User: The target is reactive intermediate/imine deaminase from Actinomycetota.

Target sequence: MAEFITEGPGVPPAAGPYSAGVVSGDLCFLSGQIALDPDGAGLVGATTAEQIRQALRNLFAVAAAGGFAANEVVLINVLLTDVGDFPVVNDAYAAELPDGHRPARMTFQAAALPLGAKVEVQGFARHA

Starting minibinder sequence: SSEEEEDEEVEKQIRLLRRQANVAVYALKYAEEDEKEKIKEEIEELIEEMEKVVKERNEKGGNFELKITWNAPKYALTIRFRKIN

Computed backbone of the complex, before any changes:
């Protein structure tokens, strides 16, 4: 039985016909997150490093609303508009992860992201 | 059966409490220092409630495993919940 996660503390308002997350048993599919202010005030952060921190916080907020701990997020895809940001993204990304937690990851450059965002993250969680 | 219905009710309760607990851990990680102690207390109350729900069901014929590890300094809450055959 699938359950659709559309709101929760720290979860930005929906911008289209999709759920922020979908829970199916022990699995959680996490929609892409850009650095939206959870309160709806637009993008947070001027730099890619600032934006990935907020985007990851949004991703983890959705996971939490679905009942999944941050260390249960086992895959995070990272989309950048400028792959030259790779080194600064890695530092900011690592800072938002639980200690010792290293999800599987794909990183690539996108031609554009919604609302002119510099980074988008997408993920997948499962209960241990 | 009424055993199956009681098991399903516990599963629903644990799902809700688990969500509340994980949301509280998320809130704790990003909270101001003067708010952290209150949120930690909320997490501990949720853990106690999950433990109580499972204990009471198991005393009345349920067969669930619940293991919770909470490391507050690391913002690490681990919950294993399952029905044992």
């Amino acid at each position: 039985m699938a359950e659709f996660i559309t709101e929760g503390p720290g979860v930005p308002p929906a911008a289209g016909p999709y759920s922020a997350g979908v829970v199916s048993g022990d699995l959680c599919f996490l929609s892409g997150q850009i650095a939206l202010d959870p309160d709806g005030a637009g993008l947070v952060g001027a730099t890619t490093a600032e934006q990935i921190r907020q985007a990851l916080r949004n991703l983890f907020a959705v996971a939490a609303a679905g009942g999944f701990a941050a260390n249960e997020v086992v895959l995070i895809n990272v989309l950048l508009t400028d792959v030259g940001d790779f080194p600064v993204v890695n530092d900011a990304y690592a800072a938002e992860l639980p200690d010792g937690h290293r999800p599987a990851r794909m990183t690539f450059q996108a031609a554009a992201l919604p609302l002119g965002a510099k980074v988008e993250v997408q993920g997948f969680a499962r209960h241990a | 059966s009424s055993e199956e219905e009681e098991d399903e009710e516990v599963e629903k309760q644990i799902r809700l409490l688990r969500r509340q607990a994980n949301v509280a851990v998320y809130a704790l990680k990003y909270a101001e220092e003067d708010e952290k102690e209150k949120i930690k207390e909320e997490i501990e109350e949720l853990i106690e409630e999950m433990e109580k729900v499972v204990k009471e069901r198991n005393e009345k014929g349920g067969n669930f495993e619940l293991k919770i590890t909470w490391n507050a300094p690391k913002y690490a809450l681990t919950i294993r919940f399952r029905k044992i055959n």

Reply: Every structure and effect on binding described here comes from computation, not experiment.

User: Should the binder mutant Val23Ile/Tyr26Phe be considered a gain-of-binding variant?

Reply: Yes, it is predicted to gain binding and becomes the running best. Ile23 keeps valine's contacts with target Pro9 and Ala64 and adds Ala65. Phe26 trades a hydrogen bond to the target's Arg57 backbone for packing against that residue, while staying against Phe60 and Ala61. Fuller nonpolar contact may explain the gain, though neither mutation can be credited alone.

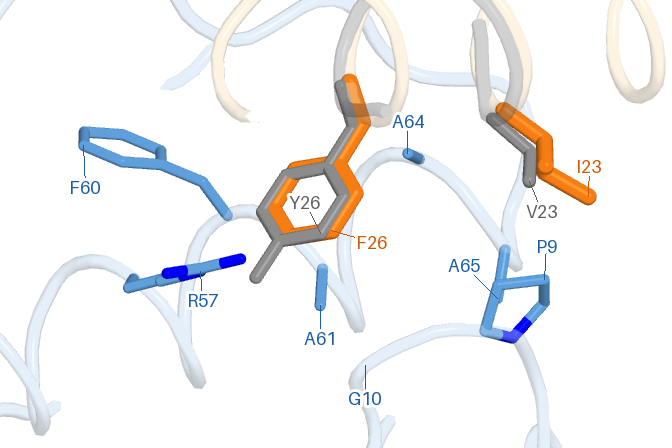
Val23Ile/Tyr26Phe near target Pro9, Arg57, Phe60 and Ala65, with old side chains gray, new ones orange and target residues blue. Throughout, dashed lines are the polar contacts of just the one model drawn; the description keeps to bonds found in a majority of the models.

User: What is your verdict on Arg19Asn/Asn22Asp: a help, a hindrance, or neither?

Reply: A large predicted hindrance. Binder Arg19 normally forms a salt bridge with target Glu3, and Asn22 hydrogen-bonds to the target's Gly67 backbone. The mutant cannot be placed reliably, so its contacts are unknown, but losing the charge pair is a plausible cost.

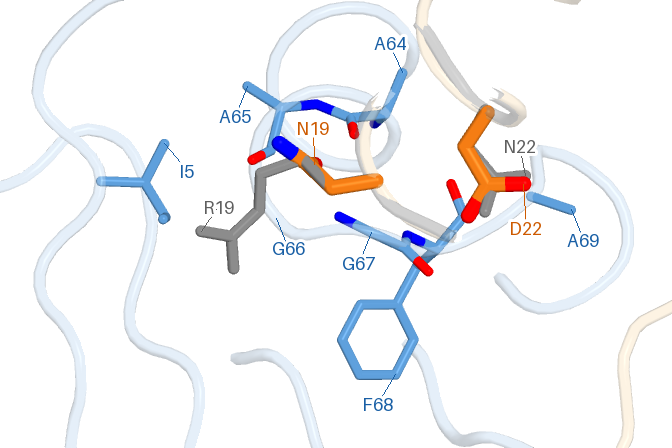
Arg19Asn/Asn22Asp laid onto the earlier design's pose, near target Ala65, Gly66 and Gly67.

User: With Phe26Ala, is binding tightened or loosened?

Reply: Greatly loosened, by the look of the prediction, and no dependable binding arrangement emerges. A methyl group presumably cannot replace the ring that covers target Arg57, Phe60 and Ala61, which suggests that Phe26 anchors the binder.

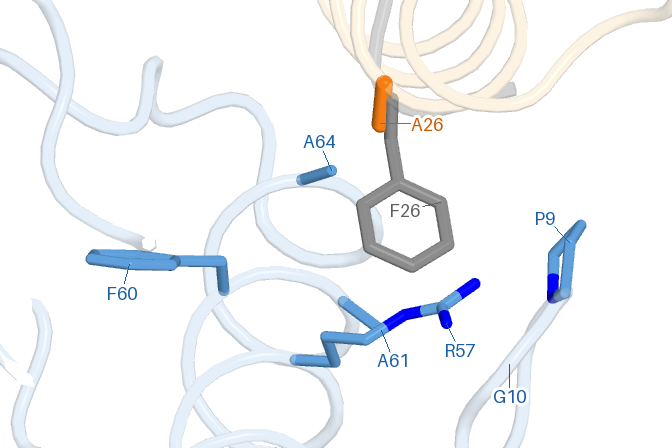
Phe26Ala beside target Arg57, Phe60 and Ala61.

User: Give me a call on Arg19Gln/Ile23Gln: keep, cut, or indifferent?

Reply: Cut; predicted binding worsens. Neutral Gln19 offers target Glu3 a hydrogen bond in place of the salt bridge. Polar Gln23 still meets target Ala64 and Ala65 but loses Pro9. Either loss could matter.

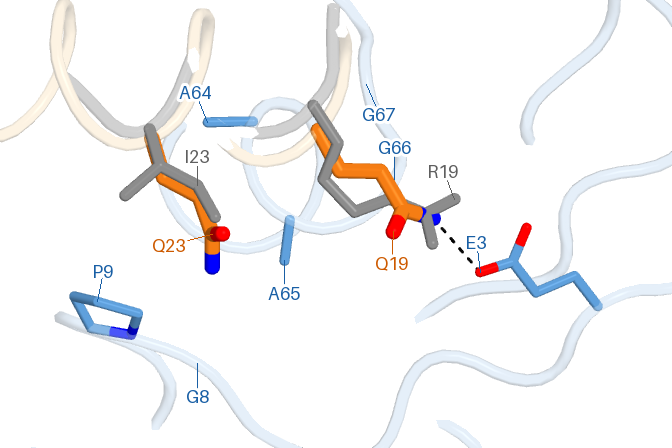
Arg19Gln/Ile23Gln near target Glu3, Pro9, Ala64 and Ala65.

User: Is Phe26Trp/Tyr30Phe/Ile79Thr a gain-of-binding mutant?

Reply: No, modelled binding falls sharply, and its placement is uncertain. Tryptophan may be too bulky beside target Phe60 and Ala61, while Phe30 lacks the hydroxyl that tyrosine offers target Glu96. Binder Ile79 has no regular target contact to lose.

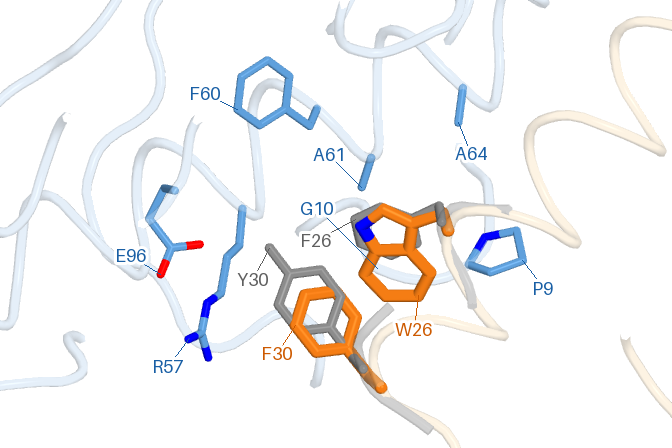
Phe26Trp/Tyr30Phe near target Arg57, Phe60, Ala61 and Glu96.

User: Is Ala27Glu a help, a hindrance, or neither?

Reply: A predicted help, and it joins the running best. Alanine makes no consistent contact, whereas glutamate reaches target Pro9. The benefit may come from the longer side chain resting against the proline ring, since no salt bridge appears.

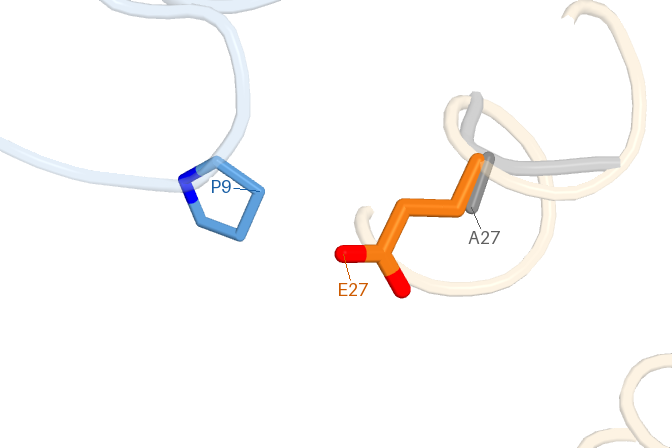
Ala27Glu beside target Pro9.

User: Does Asn22Ala tighten or loosen binding?

Reply: It tightens predicted binding and is carried forward. Alanine gives up the hydrogen bond to target Gly67 and the contact with Ala69 but still nestles against Ala64, Gly67 and Phe68. Binder Leu77 and Thr78 gain hydrogen bonds to target Asn71, so a smaller residue on the first helix may let the second strand settle closer.

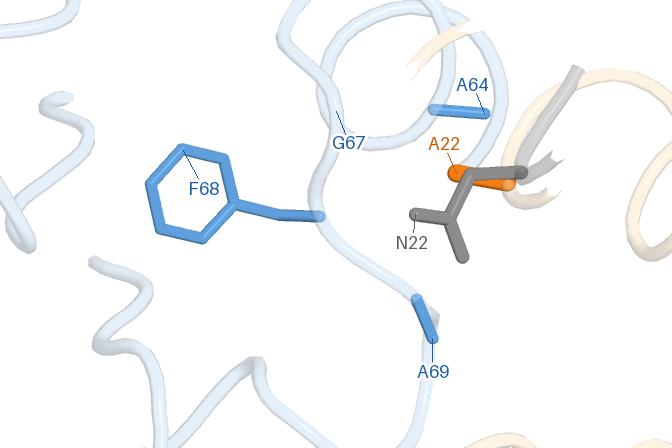
Asn22Ala against target Ala64, Gly67, Phe68 and Ala69.

User: Your call on Lys29Arg/Tyr30Lys: keep, cut, or indifferent?

Reply: Cut; computed binding is much worse. Arg29 preserves lysine's hydrogen bond to the target's Glu96 backbone. Lys30, however, loses tyrosine's packing against target Arg57 and its bond to Glu96, and binder Phe26 also leaves Arg57. Position 30 looks the likelier cause, though it is not isolated.

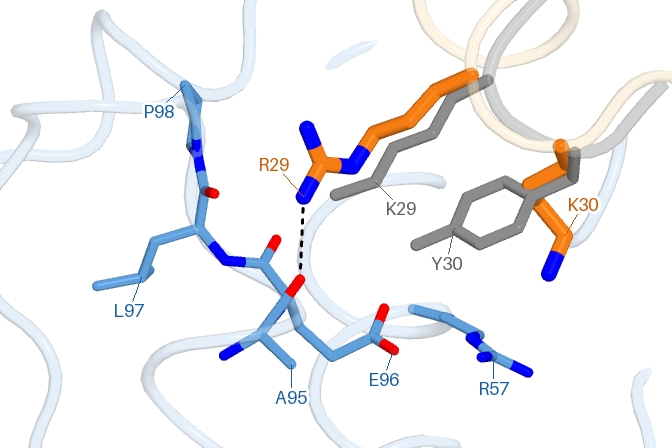
Lys29Arg/Tyr30Lys near target Arg57, Glu96 and Pro98.

User: Does Glu27Ile/Tyr30Glu count as a gain of binding?

Reply: No, it is predicted to lose binding. Ile27 maintains the contact with target Pro9, but Glu30 only grazes Arg57 and has no bond to Glu96. Binder Phe26 again loses target Arg57. An opposite charge seems a poor substitute for a ring lying against that arginine.

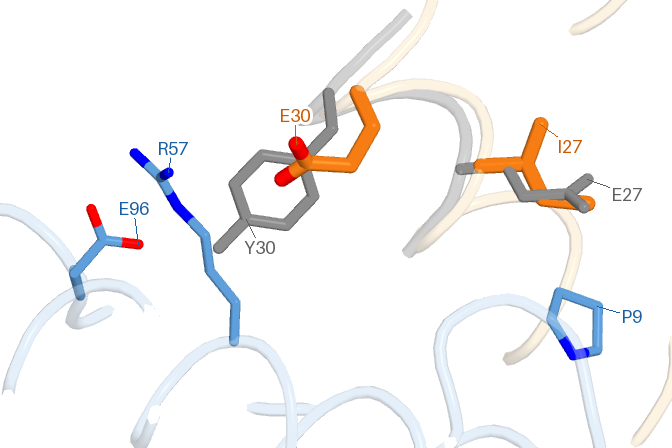
Glu27Ile/Tyr30Glu near target Pro9, Arg57 and Glu96.

User: Does Arg18Phe/Glu27Phe/Lys29Val help, hinder, or do neither?

Reply: It strongly hinders modelled binding. Phe18 touches target His127 without arginine's hydrogen bond, Phe27 stays on Pro9, and short Val29 loses the link to Glu96. Binder Phe26 also slips off target Arg57 and Ala64, so several losses probably add up.

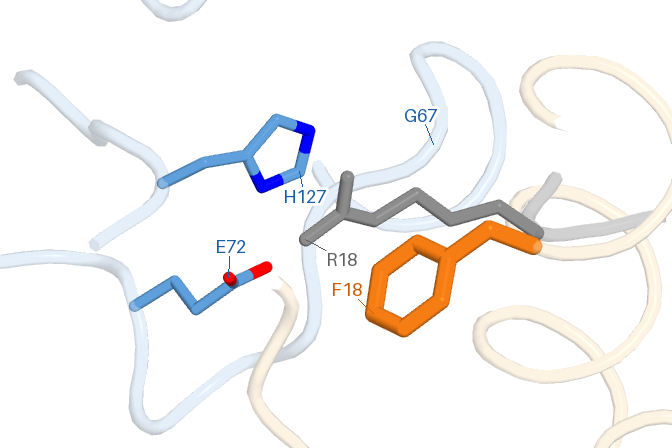
Arg18Phe beside target Gly67, Glu72 and His127.

User: With Lys29Met/Ile79Val, is binding tighter or looser?

Reply: Tighter in the prediction, making this the running best. Met29 exchanges the hydrogen bond to target Glu96 for packing against Phe60, Ala70 and Pro98, a nonpolar patch suited to a flexible, hydrophobic side chain. Val79 remains off the interface, so methionine is the likelier contributor, though it is not tried alone.

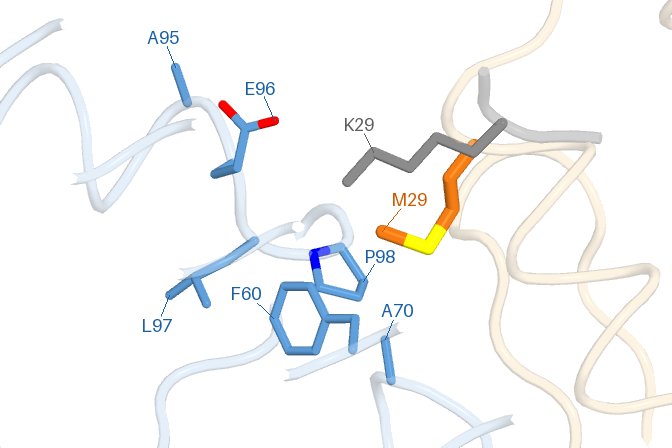
Lys29Met near target Phe60, Ala70, Glu96 and Pro98.

User: Keep, cut, or indifferent for Ile23Leu/Met29Gln?

Reply: Cut; binding is expected to worsen. Leu23 touches the same target residues as isoleucine, but Gln29 abandons the nonpolar patch for the target's Glu96 backbone. This supports the idea that packing is worth more here than a hydrogen bond.

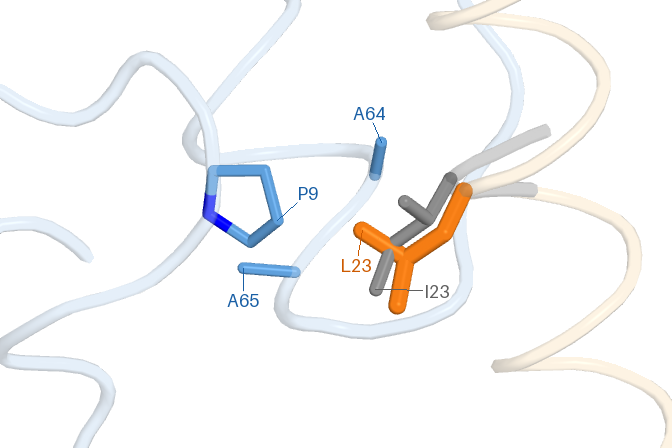
Ile23Leu against target Pro9, Ala64 and Ala65.

User: Should Arg18Lys/Phe26Leu/Leu77Val be considered a gain-of-binding mutant?

Reply: No, the predicted loss is large. Lys18 retains the hydrogen bond to target His127, and Val77 the backbone bond to Asn71. Leu26 holds target Phe60 and Ala61 but misses Gly10, Arg57 and Ala64, and neighboring binder residues shed contacts too. Hydrophobicity without the broad ring may be insufficient.

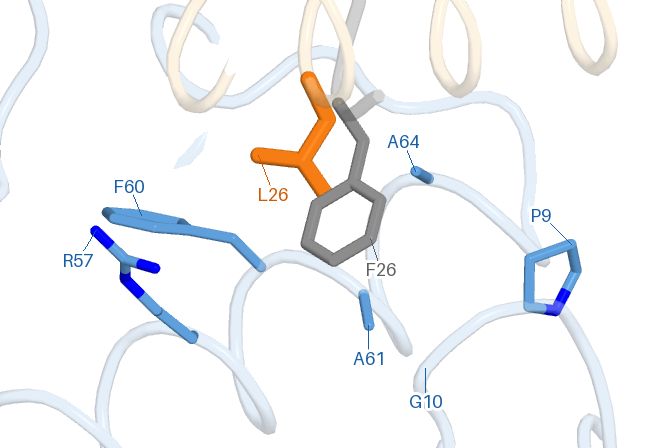
Phe26Leu near target Gly10, Arg57, Phe60, Ala61 and Ala64.

User: Your verdict on Ala76Thr: help, hindrance, or neither?

Reply: Neither, really; predicted binding is about the same, and the running best keeps alanine. Either residue rests against target Asn71 from the binder's second strand, and threonine's hydroxyl adds no bond to the target.

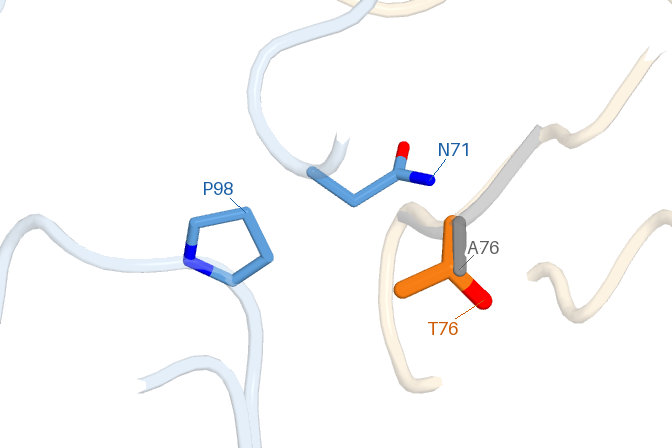
Ala76Thr near target Asn71 and Pro98.

User: Is binding tightened or loosened by Arg19Tyr/Leu77Lys?

Reply: Much loosened, as modelled. Tyr19 hydrogen-bonds to target Glu3 but cannot pair with its charge. Lys77 preserves the backbone bond to target Asn71, while binder Ile23, Phe26 and Met29 lose some packing. The missing salt bridge is again a suspect.

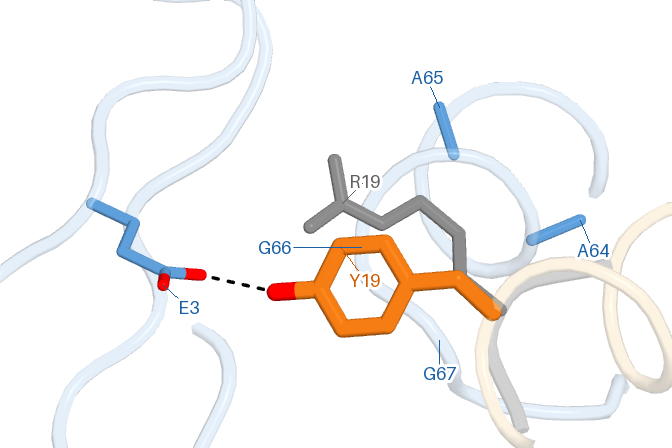
Arg19Tyr beside target Glu3, Gly66 and Gly67.

User: Give me a call on Ala22Phe/Leu77Phe: keep, cut, or indifferent?

Reply: Cut; predicted binding worsens greatly, with no trustworthy placement on the target. Binder Ala22 sits against target Ala64, Gly67 and Phe68, where a ring probably lacks room. Phe77 could also disturb the strand's backbone bond to target Asn71.

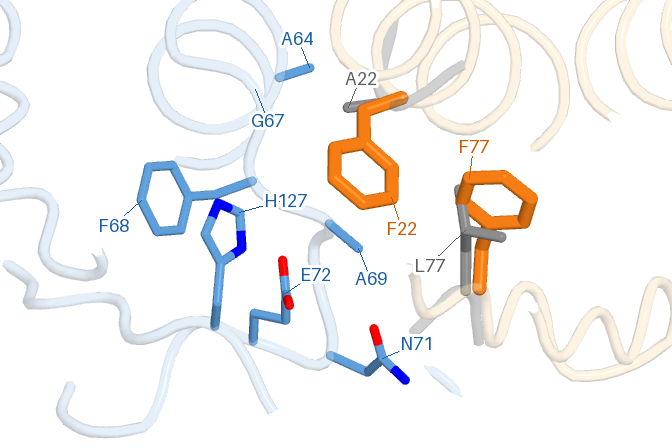
Ala22Phe/Leu77Phe near target Ala64, Gly67, Phe68 and Asn71.

User: Is Val10His/Lys38Gly/Tyr75Ala a gain-of-binding mutant?

Reply: Yes, it gains computed binding and becomes the running best. Binder positions 10 and 38, in the first and second helices, make no lasting target contact before or after, and position 75 only brushes target Asn71 either way. The contacts do not explain this gain.

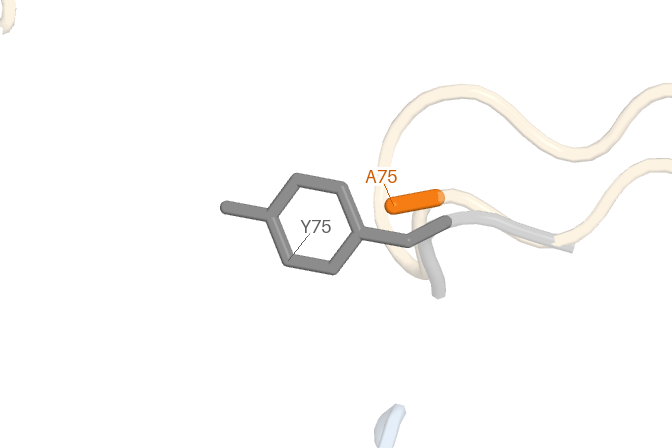
Tyr75Ala, with no target residue close enough to be drawn.

User: Is Arg19Ser/Val25Ile/Ala76Leu a help, a hindrance, or neither?

Reply: A major hindrance to predicted binding. Short Ser19 loses the salt bridge to target Glu3 and the hydrogen bonds to the Ala65 and Gly66 backbone, and binder Ala22 and Ile23 lose packing. Ile25 still only skims target Ala69 and Leu76 still meets Asn71, which points toward position 19.

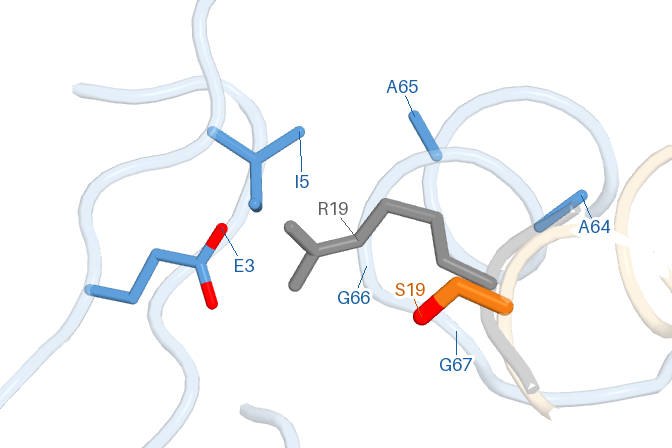
Arg19Ser near target Glu3, Ala65, Gly66 and Gly67.

User: Which design is best overall?

Reply: The one carrying Val10His/Asn22Ala/Val23Ile/Tyr26Phe/Ala27Glu/Lys29Met/Lys38Gly/Tyr75Ala/Ile79Val. It is predicted to bind far better than the start, with a confidently modelled interface.

Final sequence: SSEEEEDEEHEKQIRLLRRQAAIAVFELMYAEEDEKEGIKEEIEELIEEMEKVVKERNEKGGNFELKITWNAPKAALTVRFRKIN

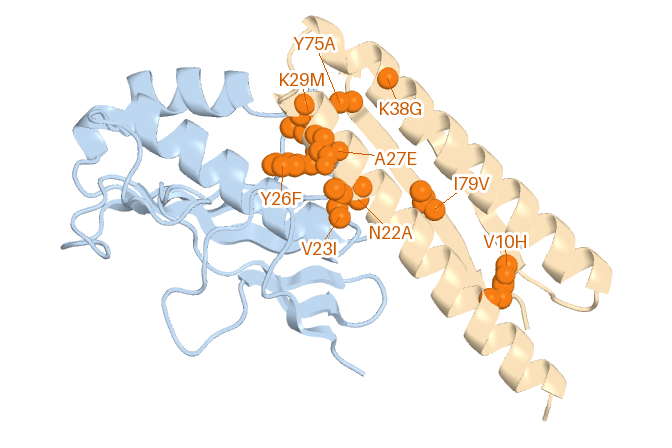
The final complex, with the target pale blue, the binder pale orange and side chains that differ from the start as orange spheres.

User: What does this target want from a binder?

Reply: The predictions favor a helix with a nonpolar center: Phe26 across target Arg57, Phe60 and Ala61, a small Ala22 against Gly67, Ile23 beside Pro9, and Met29 reaching Phe60 and Ala70. Around it they favor binder Arg19 paired with target Glu3, Arg18 bonded to His127, and Tyr30 spanning Arg57 and Glu96, with the binder's Leu77 backbone meeting target Asn71. Glutamate is preferred to alanine at binder position 27, although it is not among the final design's main contacts.

They argue most directly against shrinking binder Phe26 to alanine. From combined mutations, and so less certainly, they also disfavor leucine or tryptophan there, bulk at 22, a neutral residue at 19, glutamine at 23 or 29, and replacing Tyr30.